Q: The target is an HDIG domain-containing metalloprotein from Streptomyces.

Target sequence: MPSALDTPQGAAELAESLLPPLGNRWLHTQAVAARAQELAGAVSEADRDLLVAAAWLHDIGYAPELRDTGFHPIDGARHLETLGAPARLVRLVAHHSGAVYEAEQRGLTAELAVY

Starting minibinder: RRRERRARAFLRAFRRRLRRMREVSGNVDPVDVIIFVLDLFLDYFGDDDDNEPYFRRAARALRRFLRRR

Backbone model:
């Protein structure tokens, strides 16, 4: 039984299936997830699993298998949607790290706005 | 000295982004804030042991912001 995508184990399994060939992006993802786990006490207990899961998944849209628009926040969010991930996780991936500003530069504002 | 200047620039950008998020929504998602800060810090500094003091400073500011929101 695959682990749920909004858990640390399920998110890590998905990220590991997609990101290792990208090298530095995989190292970055592991670092973000490790630091998120260190900071989990800063959020409510109910949000801690989601925090770590979002950290694992925020950059999956860089994976070539997921390429759609070529903009990784949207491409990752689209993939998670097809997998049935919870809406809050999808939005966190779609909007991470200032995605709205980059979407405007790429002409993808409408595509990002659905999240 | 270069490291400290970079850390100050990071903290300024971090505080500006948090202020805009609070002004626009009034109610920011703490998970998004943490991912934003970690993504920004690690892209800027890398996960180098030499940067651990700067990470601890950023983490303290982040915890303070989340407590007060």
């Amino acid at each position: 039984m695959p682990s749920a995508l909004d858990t640390p184990q399920g998110a890590a399994e998905l990220a590991e299936s997609l990101l290792p060939p990208l090298g530095n992006r995989w190292l970055h993802t592991q670092a973000v997830a490790a630091r998120a786990q260190e900071l989990a006490g800063a959020v409510s207990e109910a949000d801690r699993d989601l925090l770590v899961a979002a950290a694992w998944l925020h950059d999956i849209g860089y994976a070539p298998e997921l390429r759609d628009t070529g903009f990784h926040p949207i491409d990752g969010a689209r993939h998670l949607e097809t997998l049935g991930a919870p809406a809050r996780l999808v939005r966190l991936v779609a909007h991470h790290s200032g995605a709205v500003y980059e979407a405007e530069q790429r002409g993808l504002t409408a595509e990002l706005a659905v999240y | 000295r270069r490291r400290e200047r970079r850390a100050r620039a990071f903290l300024r950008a971090f505080r500006r982004r948090l202020r805009r998020m609070r002004e626009v929504s009034g109610n920011v998602d703490p998970v998004d804030v943490i991912i934003f800060v970690l993504d920004l810090f690690l892209d800027y500094f890398g996960d180098d042991d030499d940067n651990e003091p700067y990470f601890r400073r950023a983490a303290r500011a982040l915890r303070r912001f989340l407590r007060r929101r």

Every structure and outcome here is predicted by computation; none is measured.

How does the binder fare with D47->K and E52->K?

A: It ranks worse, so the starting design remains the parent. Binder D47, in a loop, and E52, in helix 3, both form salt bridges with target R35. K47 lies against target L27 and A31 instead, while K52 only grazes R35. Replacing both acidic partners of an arginine with positive charges is the likely cost.

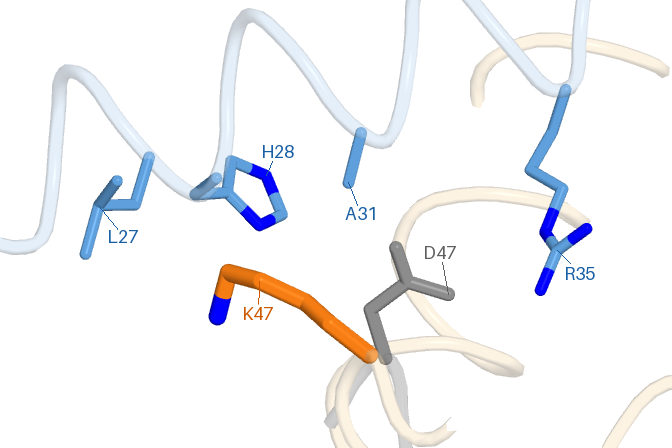
D47->K near target L27, H28, A31 and R35, with the old side chain gray, the new one orange and target residues blue. In every panel, a dashed line is a polar contact in that particular model; only those that persist from model to model count as bonds in the text.

Q: What about R17->K in helix 1 and F36->L in helix 2?

A: This mutant ranks better and becomes the parent. R17 only brushes the target, whereas K17 hydrogen-bonds to the backbone of target S97. L36 rests against S97 as the phenylalanine did. Binder R20 gains a salt bridge with target E104 and V24 reaches target V100, though D43 loses its polar contacts. Helix 1 may be seated more closely, but neither mutation can be credited alone.

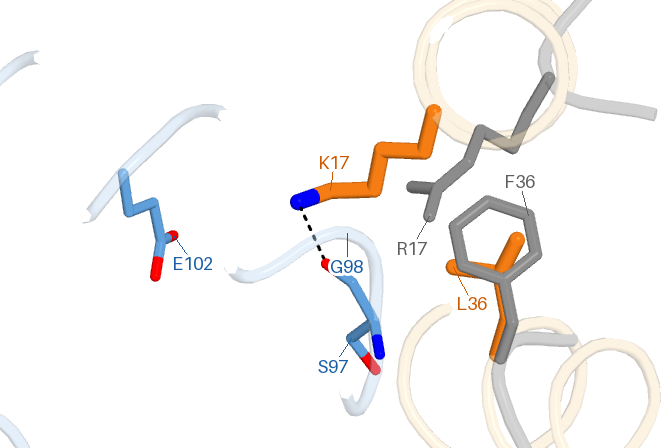
R17->K and F36->L with target S97, G98 and E102.

Q: And R3->L, V28->P and V31->I?

A: The ranking is about the same, and the parent stays. Positions 3 and 28 make no lasting target contact. In helix 2, I31 adds target L50 to the valine's partners, L51 and L92, but binder I35 loses L51, perhaps an even trade.

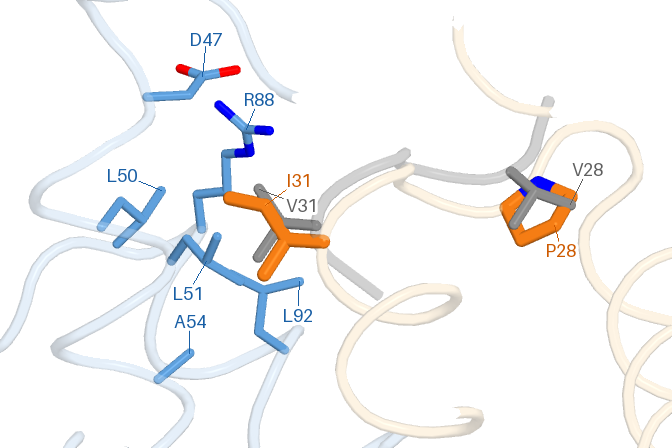
V31->I and V28->P with target D47, L50, L51, R88 and L92.

Q: What do I35->L, L62->F and R63->Y do?

A: They rank far worse and are dropped. In helix 2, L35 keeps target A55 and H58 but exchanges L51 for A54. In helix 3, F62 loses the leucine's faint contact, while Y63 reaches target V43 and hydrogen-bonds to target D47. Binder D47 also leaves target A31. These shifts do not clearly explain so large a decline.

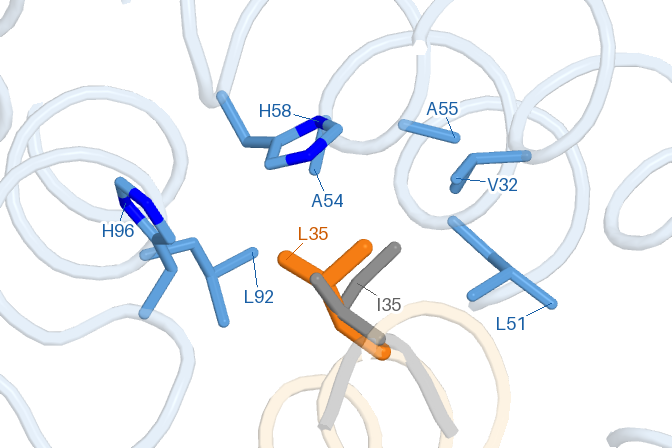
I35->L among target L51, A54, A55 and H58.

Q: How about R20->Q with D32->A?

A: The mutant ranks level with the parent and is not kept. Q20 gives up the salt bridge with target E104 and leans on target Y101. In helix 2, A32 keeps only a trace of the aspartate's contact with target L92. The salt bridge appears dispensable.

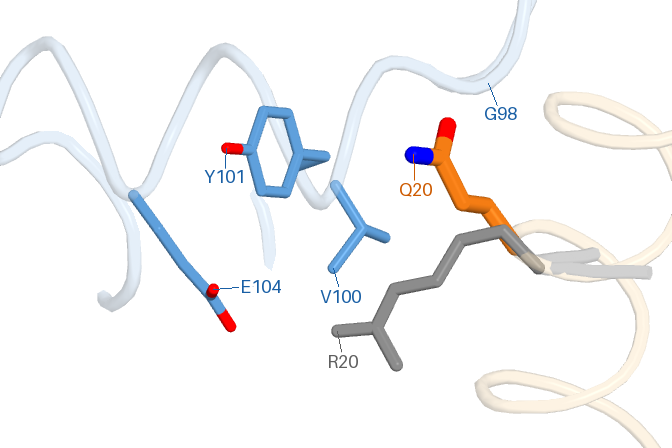
R20->Q beside target V100, Y101 and E104.

Q: What happens with A13->K and V24->A, both in helix 1?

A: The pair ranks worse, leaving the parent in place. Position 13 is clear of the target either way. The shorter A24 no longer reaches target V100, and binder K17 and R20 lose their links to target S97 and E104. A looser helix 1 could be responsible.

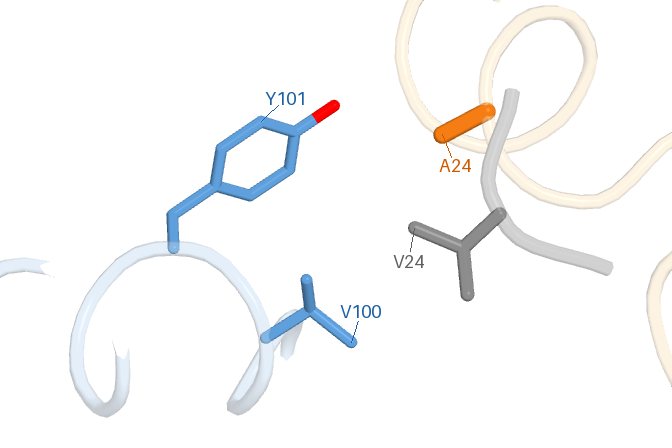
V24->A beside target V100 and Y101.

Q: And G26->P with D29->L, in the loop before helix 2?

A: That ranks worse and is set aside. D29 forms a salt bridge with target R88 and touches target L92, whereas L29 merely skims R88. The missing charge pair is a plausible cause, though P26, which makes no target contact, could also strain the loop.

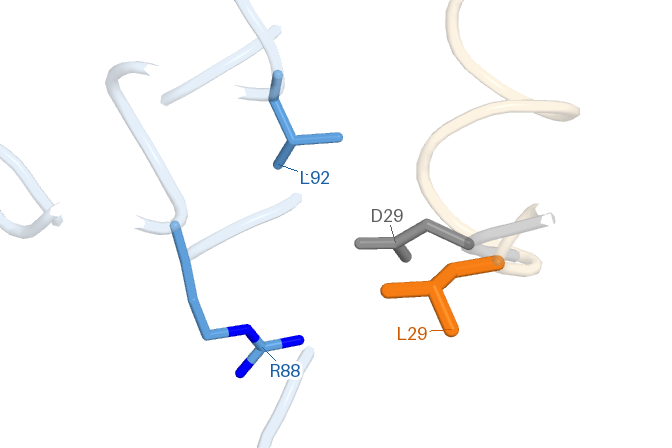
D29->L with target R88 and L92.

Q: Where do R20->Q, V31->I and V37->L land together?

A: They rank better, giving a new parent. Q20 again trades target E104 for Y101, and I31 again adds target L50. In helix 2, L37 just reaches target L39, which the valine did not. The first two mutations appeared in mutants that ranked level, so L37 or the combination may matter, but nothing isolates the cause.

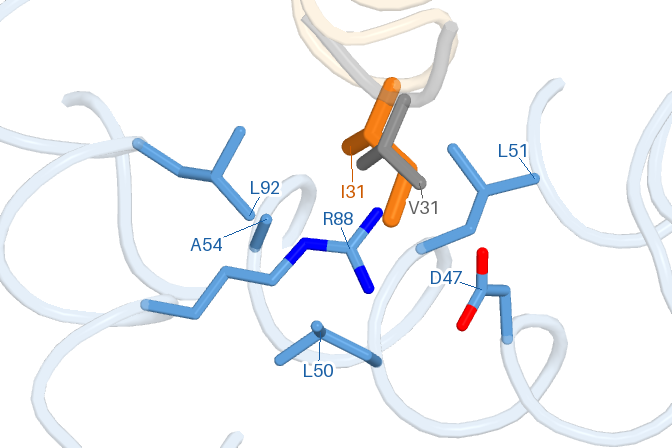
V31->I among target L50, L51, R88 and L92.

Q: What about I34->L, D47->E and R63->I?

A: This mutant ranks far worse and is discarded. L34, in helix 2, still meets target L51, and E47 preserves the salt bridge with target R35. I63 settles against target A42, replacing the arginine's light contacts with target E38, L39 and A42. Such modest changes leave the result unexplained.

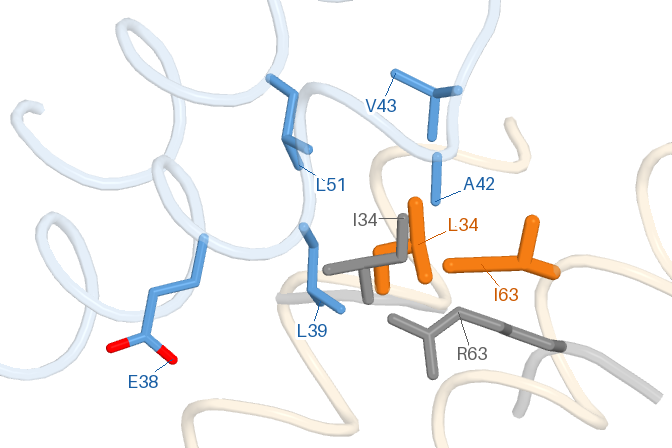
I34->L and R63->I with target E38, L39, A42 and L51.

Q: How do K17->Y, D29->S and I31->V fare?

A: They rank worse, so the parent holds. Y17 loses the lysine's now faint contact with target S97 and G98, V31 lets go of target L50, and S29 reaches neither target R88 nor L92. Both replacements of D29 accompany a decline, which suggests its salt bridge is useful.

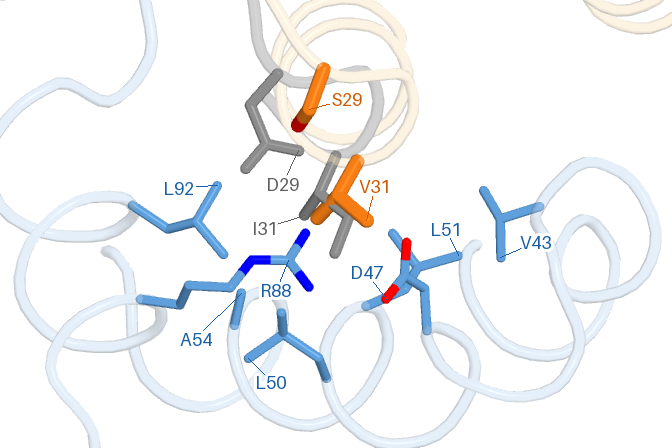
I31->V and D29->S with target L50, L51, R88 and L92.

Q: And K17->Y with D32->Q and D39->S?

A: The ranking is worse, and none is carried forward. Binder D39, in helix 2, hydrogen-bonds to target H28, H58 and S97, bonds the shorter S39 fails to make. Y17 and Q32 only brush the target, and binder M21 and V24 lose their contacts. The hydrogen bonds may be worth more than relief from the like charge of nearby target D59.

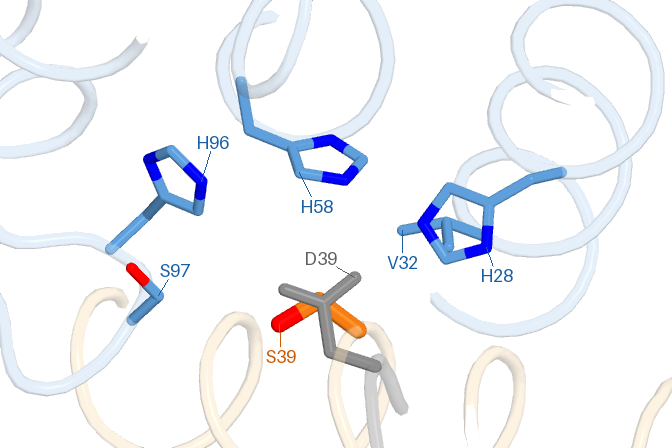
D39->S with target H28, H58, H96 and S97.

Q: What comes of Q20->R and V24->A?

A: The ranking hardly moves, and the parent is retained. R20 lies against target Y101 as the glutamine does, and in this setting A24 still reaches target V100. Alanine at 24 therefore seems tolerable when that contact survives.

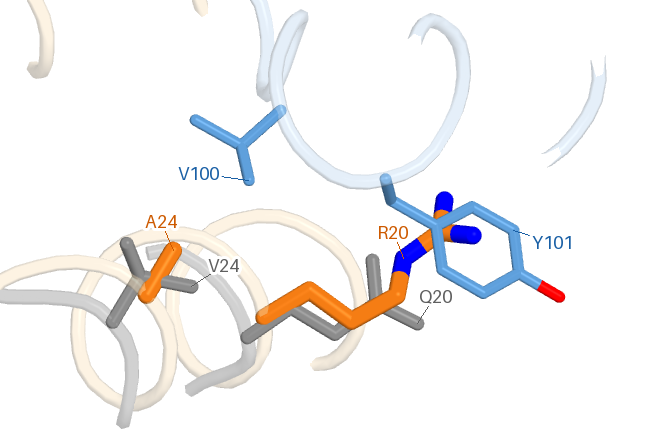
V24->A and Q20->R beside target V100 and Y101.

Q: What about D32->E, L38->H and L42->V, all in helix 2?

A: Together they rank far worse and are dropped. L38 nestles among target V32, R35, A36 and L39. H38 hydrogen-bonds to the R35 backbone but loses V32. The smaller V42 keeps target H28, A31 and V32, and E32 meets target H95. A polar ring probably suits this largely hydrophobic patch poorly, though the other mutations may contribute.

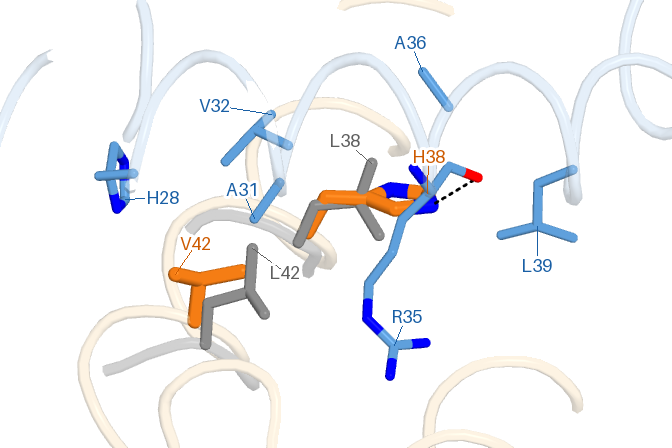
L38->H and L42->V with target H28, A31, V32, R35, A36 and L39.

Q: How does the binder do with R1->S, D48->T and R69->Q?

A: It ranks better, and this mutant becomes the parent. Positions 1 and 69 are the chain ends and 48 is in a loop. None has a lasting target contact before or after, so the interface offers no explanation. Removing charges might help the binder's own fold.

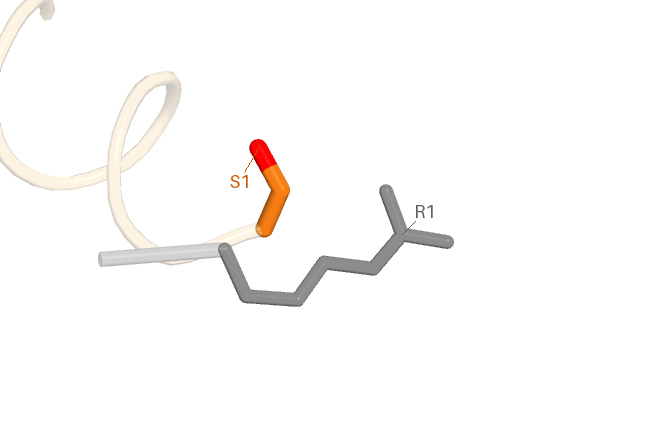
R1->S, with no target residue near enough to show.

Q: And V28->P with L40->V?

A: They rank about even with the parent, which stays. Neither loop position 28 nor position 40 in helix 2 engages the target, before or after. Binder M21 slips off target G98 at no apparent cost.

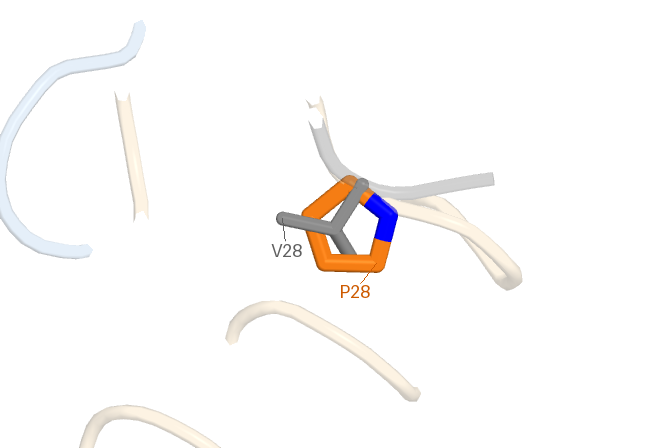
V28->P, with no target residue within range.

Q: What do R3->L, R6->A and A13->K do in helix 1?

A: There is no real change in rank, so they are not adopted. All three stay clear of the target. With K13 tolerated here, the earlier decline with A13->K and V24->A seems to depend on that pairing or its parent.

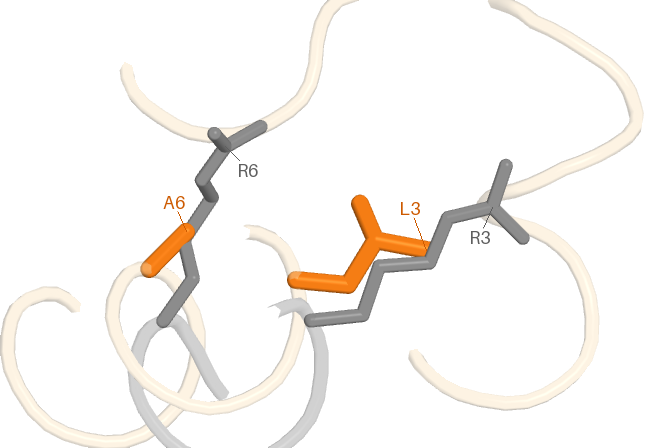
R3->L and R6->A, with no target residue close by.

Q: How about K17->L, E52->Q and F55->D?

A: This mutant ranks far worse, and the parent stands. Binder E52 pairs with target R35, and F55, also in helix 3, lies across target R35 and L39. Q52 and D55 make no lasting contact, and L17 loses the lysine's slight one. Losing both a charge pair and an aromatic contact probably detaches this part of helix 3.

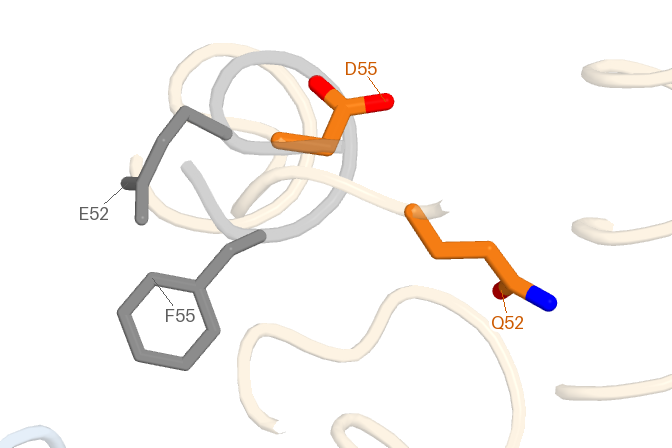
F55->D and E52->Q, with the old binder overlaid on the new pose and no target residue near enough to show.

Q: Which design is best overall?

A: The one carrying R1->S, R17->K, R20->Q, V31->I, F36->L, V37->L, D48->T and R69->Q. It ranks far better than the start, and its predicted interface is confident.

Final sequence: SRRERRARAFLRAFRRKLRQMREVSGNVDPIDVIILLLDLFLDYFGDTDDNEPYFRRAARALRRFLRRQ

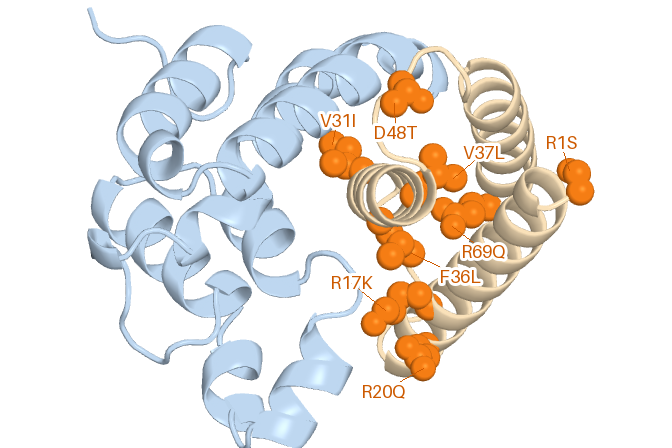
The final complex, with the target pale blue, the binder pale orange and side chains that differ from the start as orange spheres.

Q: What does this target want from a binder?

A: The predictions favor an aliphatic face on helix 2. Binder I31, I34 and I35 cover target L50, L51, A54, A55, H58 and L92, while L38 and L42 cover the stretch from target H28 to L39. Helix 3 adds the aromatic F55 over target R35 and L39.

They also favor well-placed acids: binder D29 for target R88, D47 and E52 for target R35, and D39 for target H28, H58 and S97. Target S97 to Y101 is met by binder L36 and by Q20, M21, E23 and V24 of helix 1, with some freedom at 20 and 24.

The changes to avoid are removing or reversing those acids and putting polar residues at 38 or 55. Even swapping I34 or I35 for leucine, or replacing R63, calls for caution, since each occurs in a mutant that ranks far worse. Because the mutations come in groups, these preferences for individual positions remain inferences.